The target is the cytotoxic translational repressor of a toxin-antitoxin stability system from Chamaesiphon.

Target sequence: MQDRIPPIKIYESTSYKKELRKLNKRYRSIERDIKPLIEQLEAGETPGDRIVGNEYPVYKVRVPNSDTRKGKSSGYRVIYYMITLEAVLLTTIYAKSDRGNISNKEVEDIIGEYELEIDDLRENLSERETETIGTDSENIDTLS

Starting nanobody, numbered sequentially along its chain: EVQLVESGGGLVQAGGSLRLSCVASGIDLRRYIIAWYRQPPGNERDWVATILGDNIDYADSVKGRFTVSRDNAKNTLYLQMNSLEPEDTATYYCWDRFHKIWGQGTLVTVSS

Computed backbone of the complex, before any changes:
């Protein structure tokens, strides 16, 4: 049991939710296929390959598609972004059969669209950090 | 309150080296996306490098010449700049992406 490691929070962008819903109509096992990735992320692992040359710590990971037998390299690609060390944004997902790759610009655009919702995430994560730090702060020894 | 303070800038000859520091208070640098940016005179800020935890990435223009490191005990981020060129002349800033906090900047001038 690792009580010292903060829980990893996994968030889904609007783009990720939309694309997942489209893929789920064609591939009924998709959530089962993604589950091992979610478990790795919750454990603090960063599977897949970092997309280099990007000012954001963004990864691309290959996920098998158990609903198809087409080619060994087919399947899904999941893009995820480390907002902090303890907060992960599932940025988008696509089937390799639908498109070959995703550009750094597209990824940055999706992250930028999510920026409008980031204030809530920042506030929630900062509350966790403030609660950890603030016991000795000059705010107060008594009741705050 | 999160604060970032850069230091270590100065005048250096082309081909030389310089190490910049970014001292943080109010946060644990390991947990947040921290980036180095630079602003050449009369130009916009350009991304230089990003670190989160142990993951570091660099802009193509500095890759192989610049190295980011962190001293966790001092809560300080470093930018080691080698093989400096006049085009590296800029004010260098560190930036906390999550909190949207910039440091005040430190000027690096590379003479030919």
């Amino acid at each position: 049991m690792q009580d010292r490691i903060p829980p990893i929070k996994i968030y889904e962008s609007t783009s990720y939710k939309k694309e997942l819903r489209k893929l789920n109509k064609r591939y009924r096992s998709i959530e089962r296929d993604i589950k091992p990735l979610i478990e790795q992320l919750e454990a603090g692992e960063t599977p897949g390959d970092r997309i280099v040359g990007n000012e954001y710590p963004v990864y691309k990971v290959r996920v098998p598609n158990s609903d198809t037998r087409k080619g060994k390299s087919s399947g899904y690609r999941v893009i995820y972004y480390m907002i902090t060390l303890e907060a992960v944004l599932l940025t988008t997902i696509y089937a390799k059969s639908d498109r070959g790759n995703i550009s750094n610009k597209e990824v940055e655009d999706i992250i930028g669209e999510y920026e409008l919702e980031i204030d809530d995430l920042r506030e929630n994560l900062s509350e966790r950090e403030t609660e950890t730090i603030g016991t000795d702060s000059e705010n107060i020894d008594t009741l705050s | 309150e999160v604060q970032l303070v850069e230091s270590g800038g100065g005048l250096v000859q082309a081909g030389g080296s310089l190490r910049l520091s970014c001292v943080a208070s109010g946060i644990d640098l390991r947990r947040y996306i921290i980036a180095w940016y630079r602003q050449p005179p009369g130009n916009e800020r350009d991304w230089v490098a990003t670190i989160l935890g142990d993951n570091i990435d660099y802009a193509d223009s500095v890759k192989g010449r610049f190295t980011v490191s962190r001293d966790n005990a001092k809560n300080t981020l470093y930018l080691q700049m080698n093989s400096l060129e006049p085009e590296d002349t800029a004010t260098y800033y560190c930036w906390d992406r999550f909190h949207k906090i910039w440091g005040q900047g430190t000027l690096v001038t590379v003479s030919s």

All structures and effects described here are computed predictions, and none has been checked by experiment.

What does I27P/R97F do to the nanobody? I27 in CDR1 has no steady target contact, while R97 in CDR3 lies against target Y56, hydrogen-bonds to it and to Y81, and forms a salt bridge with E115.

Prediction: The variant is predicted to bind far worse, with no reliable bound arrangement. Phenylalanine cannot supply arginine's charge or hydrogen bonds, though proline may also distort CDR1.

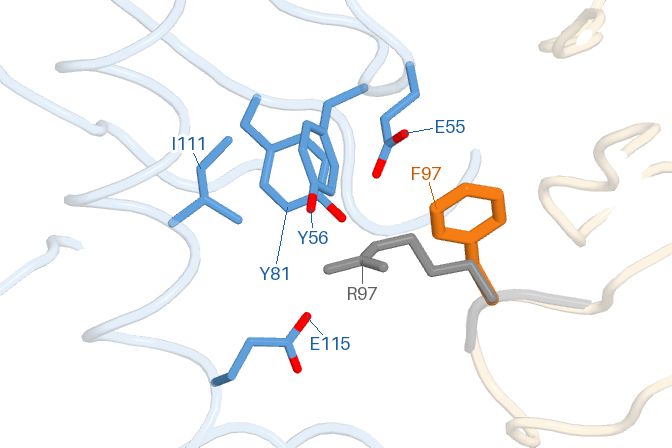
R97F overlaid on the parent's pose near target Y56, Y81 and E115, with the old side chain gray, the new one orange and target residues blue. These views use one predicted model apiece and draw its polar contacts as dashes; the discussion ignores those that don't recur across predictions.

What about R31Y/L52W? R31 in CDR1 makes a backbone-to-backbone hydrogen bond with target L85 and a salt bridge with E86. L52 in CDR2 nestles among target P57, M82, T84 and L85.

Prediction: The modelled interaction gets much weaker, and the nanobody's placement becomes uncertain. Tryptophan may be too large for leucine's niche, but this pair cannot separate the two effects.

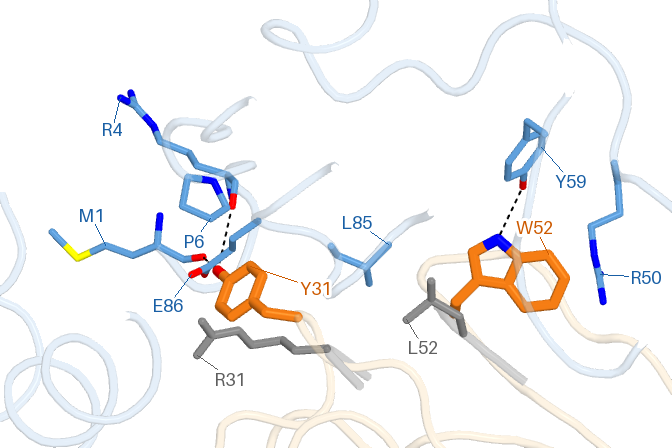
R31Y/L52W, with target residues including R50, Y59, L85 and E86.

How does D28N/R31Y fare? It replaces the same arginine beside target L85 and E86, and neutralizes a CDR1 aspartate that has no lasting target contact.

Prediction: Predicted affinity increases, and this variant becomes the parent for subsequent mutations. Y31 keeps the backbone bond and trades the salt bridge for packing against L85 and E86. That packing plausibly helps, although N28, still without a partner, could contribute indirectly.

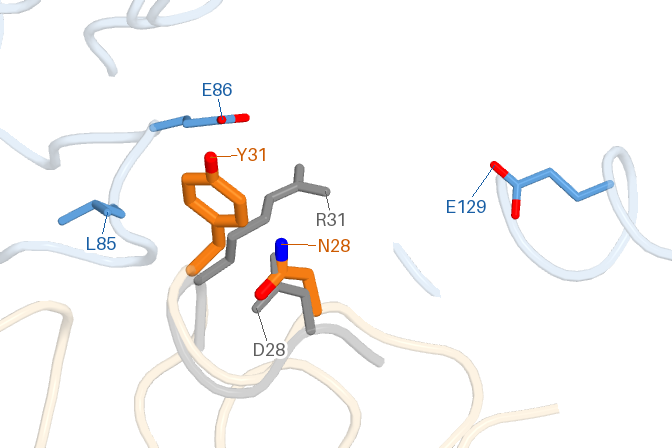
D28N/R31Y, with target L85, E86 and E129.

What follows from T50H/H99I? T50 in CDR2 hydrogen-bonds to the backbone of target E55, and H99 in CDR3 only grazes target R122.

Prediction: The pair is predicted to diminish binding sharply, leaving no convincing complex. Histidine may not fit where the small threonine reaches the target backbone, though H99I could share the blame.

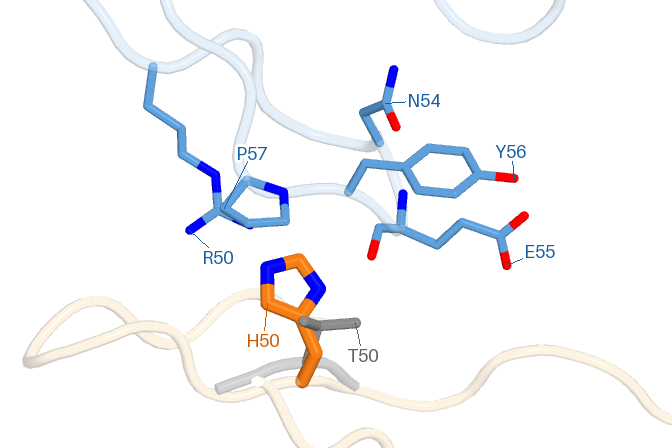
T50H overlaid on the parent's pose, with target N54, E55, Y56 and P57.

And R30G/I56P? R30 in CDR1 rests against target L85, while I56 in CDR2 just brushes target R50.

Prediction: Predicted affinity decreases greatly. G30 hardly reaches L85, and P56 has no steady contact. The nanobody shifts, gaining some contacts, including an R97 salt bridge to target E55, but losing others, including Y31's packing on L85 and T50's backbone bond. Either mutation could be reshaping its loop.

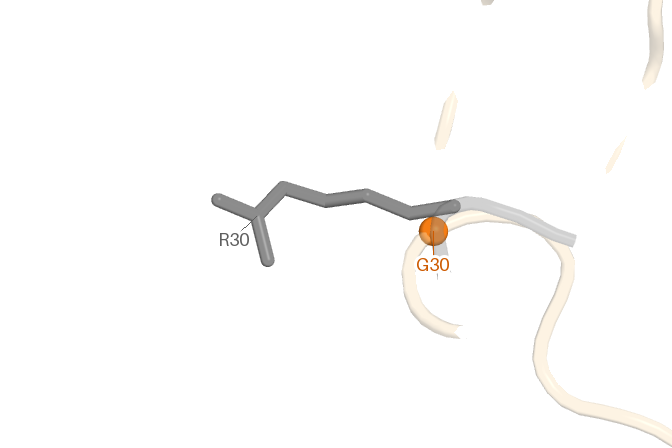
R30G, with the parent overlaid on the variant's pose and no target residue near enough to draw.

What happens with Y31F/G53S? This removes the hydroxyl from Y31, which lies against target L85 and E86, and adds a side chain to the nanobody's G53, a CDR2 residue that skims L85.

Prediction: The variant is predicted to bind much worse and cannot be placed reliably. The hydroxyl may matter, or CDR2 may need glycine's flexibility.

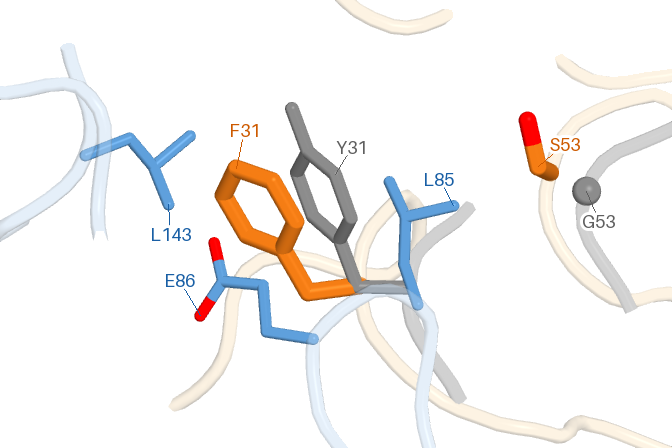
Y31F/G53S, with target L85, E86 and L143.

How about R30K alone, exchanging the arginine against target L85 for another positive residue?

Prediction: The modelled interaction gets far weaker, with no dependable pose. Positive charge is evidently not enough here. Arginine's flat end may offer a packing surface that lysine lacks, but the contacts do not explain so large a loss.

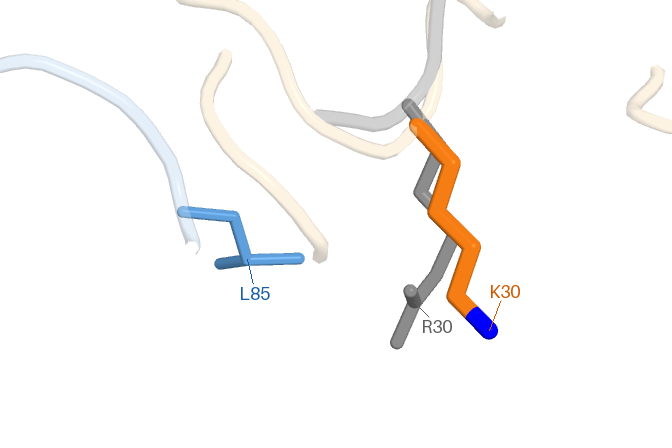
R30K overlaid on the parent's pose beside target L85.

What comes of Y31L/Y32D? Y31 covers target L85 and E86, and its CDR1 neighbour Y32 leans on target T84.

Prediction: Predicted affinity falls steeply, and no clear binding mode emerges. Removing both rings probably costs packing, and aspartate may be unwelcome near the acidic E86.

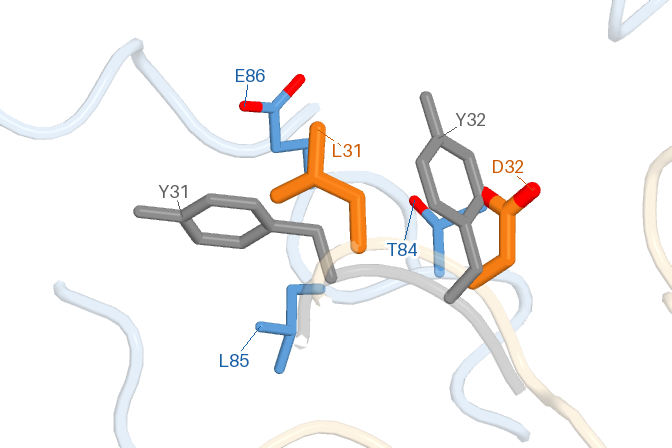
Y31L/Y32D, with target T84, L85 and E86.

What does N55S do, shortening a CDR2 side chain that hydrogen-bonds to target R50?

Prediction: It is predicted to boost binding and is carried forward. S55 hydrogen-bonds to both R50 and target Y59, while the pose shifts and K100 in CDR3 loses its salt bridge to target E115. A smaller polar group may let CDR2 settle more comfortably.

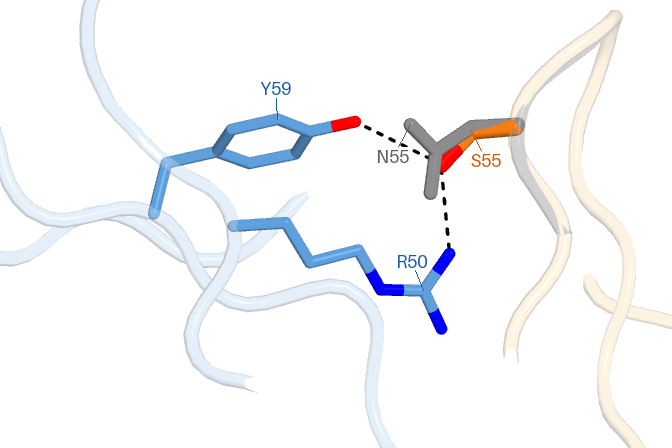
N55S near target R50 and Y59, with the parent overlaid on the variant's pose.

Does G26P matter? G26, at the start of CDR1, makes no consistent contact with the target.

Prediction: Predicted affinity is essentially unchanged, and the parent keeps glycine. Proline finds no steady partner either, which may explain its tolerance, although the nanobody's K100 regains the bridge to target E115.

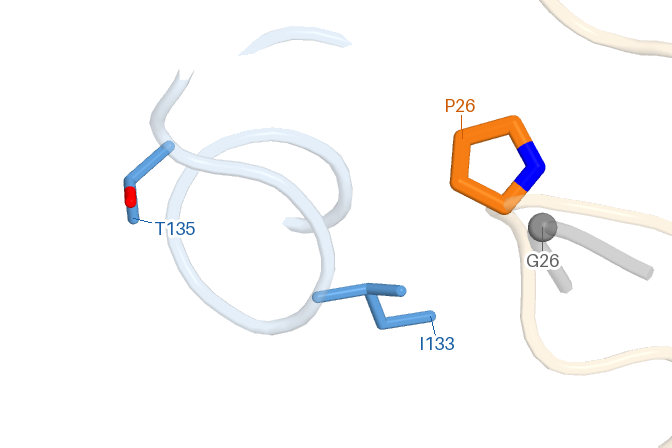
G26P, with target I133 and T135.

What about L52F, which puts an aromatic ring where leucine meets target P57, M82, T84 and L85?

Prediction: This mutation is predicted to diminish binding severely, and no credible complex forms in the model. Together with the earlier variant containing L52W, it suggests a snug site that takes leucine but not a bulky ring.

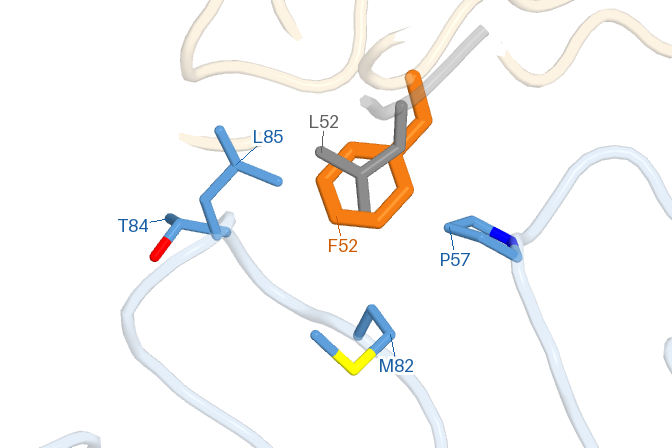
L52F, with target P57, M82, T84 and L85.

How does R30Y/I34M compare? Both sit in CDR1, where R30 contacts target L85 and I34 has no regular target partner.

Prediction: The modelled interaction gets stronger, making this the new parent. The pose shifts, with Y30 against L85 and M34 still lacking a steady contact. A flat ring may suit that hydrophobic leucine, consistent with the glycine and lysine results, but methionine could also help by adjusting the loop.

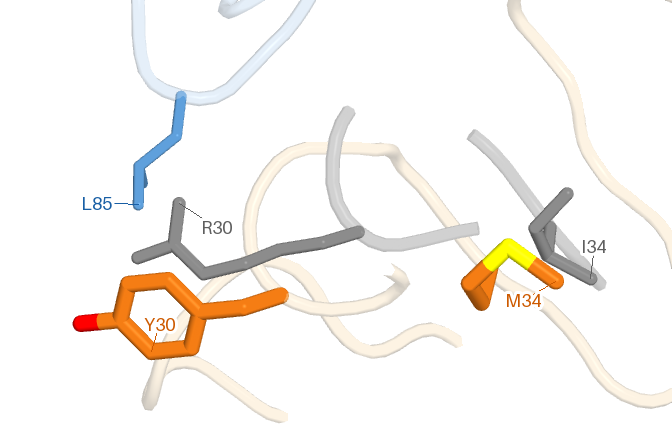
R30Y/I34M, with target L85.

What if S55D places a negative charge where serine hydrogen-bonds to target R50?

Prediction: The variant is predicted to bind about as well, so serine stays. D55 packs against R50, and both it and the nanobody's D57 form salt bridges with that arginine. Meanwhile K100 loses a bridge it has in the parent, to target D119, so gains and losses may cancel.

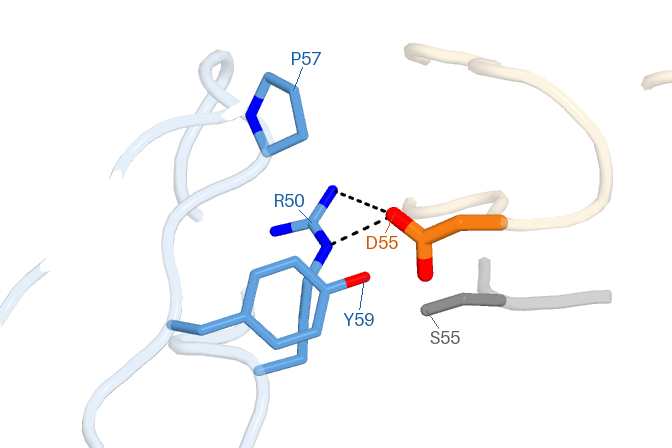
S55D, with target R50, P57 and Y59.

Where does Y32S/D57H lead? Y32 touches target T84, while D57 in CDR2 sits against target V52 and hydrogen-bonds to the backbone of target G53.

Prediction: Predicted affinity decreases sharply, and the bound position is unresolved. Serine may be too small to replace the ring, and histidine may disrupt the backbone bond. Either could be responsible.

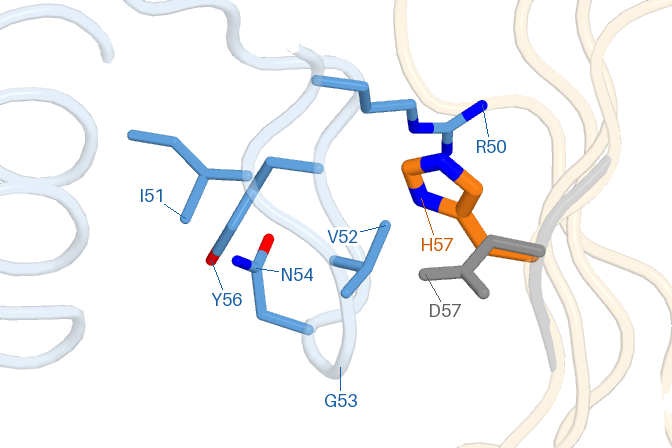
D57H overlaid on the parent's pose, with target R50, V52, G53 and N54.

What about Y31K/G53H? The nanobody's Y31 lies along target L85 and E86, and its G53 only lightly meets L85.

Prediction: The variant is predicted to bind far worse. K31 retains the backbone bond and forms a salt bridge with E86, and H53 rests on L85, but the tyrosine's packing disappears, as does framework W47's contact with target G53. A charge pair may be a poor substitute for the ring, though histidine could also disturb CDR2.

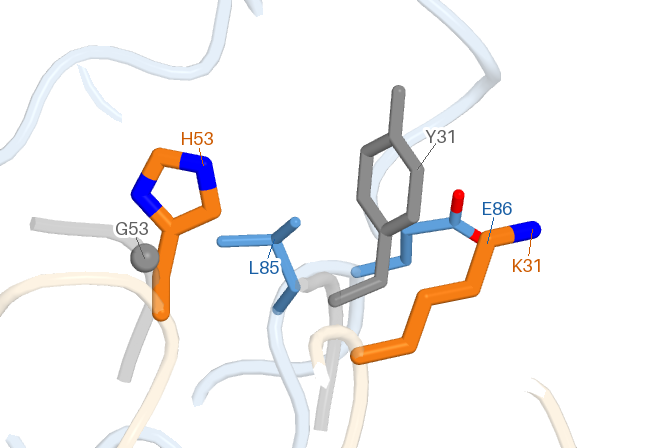
Y31K/G53H, with target L85 and E86.

And Y31Q by itself, replacing the ring against target L85 and E86 with a flexible amide?

Prediction: The modelled interaction gets much weaker. Q31 preserves the backbone bond and the packing with L85, but no longer lies against E86. This isolates the importance of the side chain and suggests that tyrosine's broad surface is what counts.

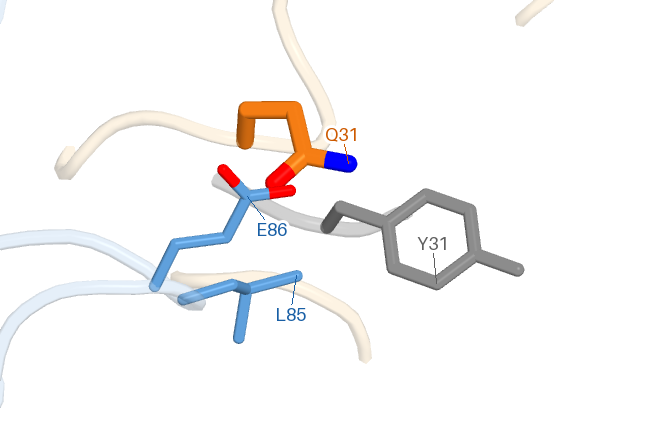
Y31Q, with target L85 and E86.

How does S55L fare, swapping serine's hydrogen bond to target R50 for a hydrophobic side chain?

Prediction: It is predicted to diminish binding. L55 presses against R50, while the nanobody's D57 gains a salt bridge to R50 but loses its bond to the backbone of target G53. Given the serine and aspartate results, a compact polar partner for R50 seems preferable.

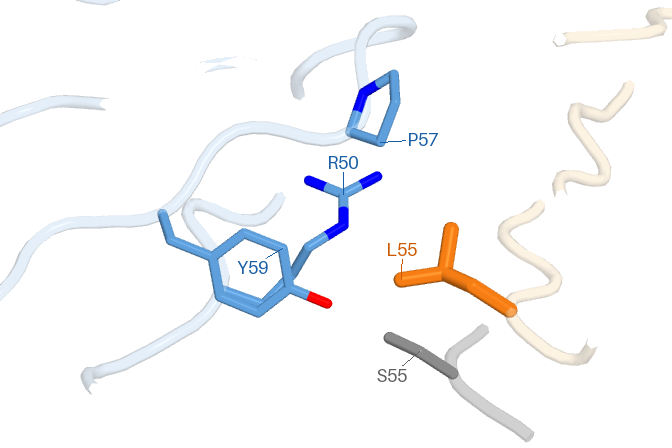
S55L, with target R50, P57 and Y59.

What does R97N/F98N do to CDR3? R97 lies against target Y56 and pairs with E115, while F98 covers target I83 and T84.

Prediction: Predicted affinity drops greatly, with no trustworthy placement. The short, neutral asparagines probably replace neither arginine's reach and charge nor phenylalanine's hydrophobic surface, though their separate costs are unknown.

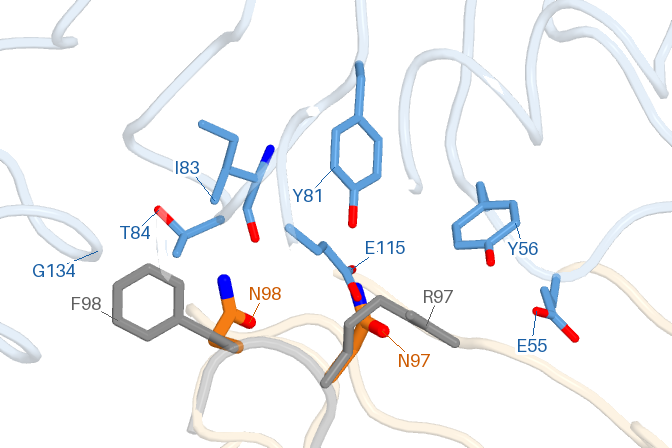
R97N/F98N overlaid on the parent's pose, with target Y56, I83, T84 and E115.

The best design overall carries D28N/R30Y/Y31 as its CDR1 surface changes, with I34M and N55S completing the set D28N/R30Y/R31Y/I34M/N55S. It is predicted to bind far better than the starting nanobody, with a confidently modelled interface.

Final sequence: EVQLVESGGGLVQAGGSLRLSCVASGINLYYYIMAWYRQPPGNERDWVATILGDSIDYADSVKGRFTVSRDNAKNTLYLQMNSLEPEDTATYYCWDRFHKIWGQGTLVTVSS

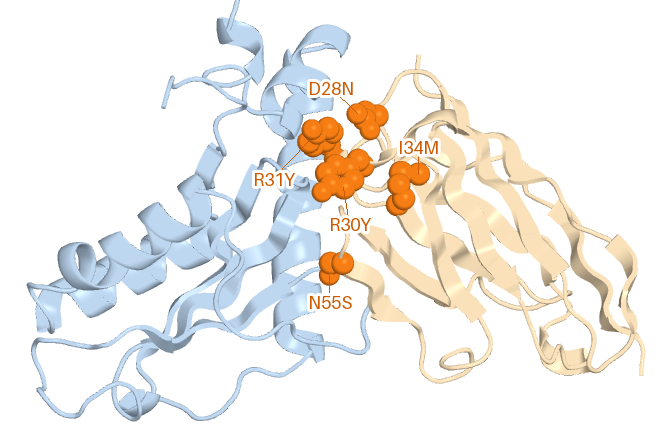
The final complex, with the target pale blue, the nanobody pale orange and side chains that differ from the start as orange spheres.

What, then, does this target want? The predictions favor broad packing over target residues 81 to 86: tyrosines at nanobody positions 30 to 32, a backbone bond from position 31 to target L85, and hydrophobic I33, L52 and F98. Single mutations support Y31 and L52 most directly.

Around that patch, they favor serine or aspartate at position 55 facing target R50, T50 and D57 bonding to the target backbone, and a long, positive R97 reaching target Y56 and E115. Framework Y37 and W47 meet the target loop around E55, and K100 pairs with target D119, although these three, like I33, are never varied.

The predictions argue against large rings at 52, lysine at 30, glutamine at 31 and leucine at 55. Less certainly, because those mutations come in pairs, they also discourage replacing the nanobody's Y32, T50, G53, D57, R97 or F98.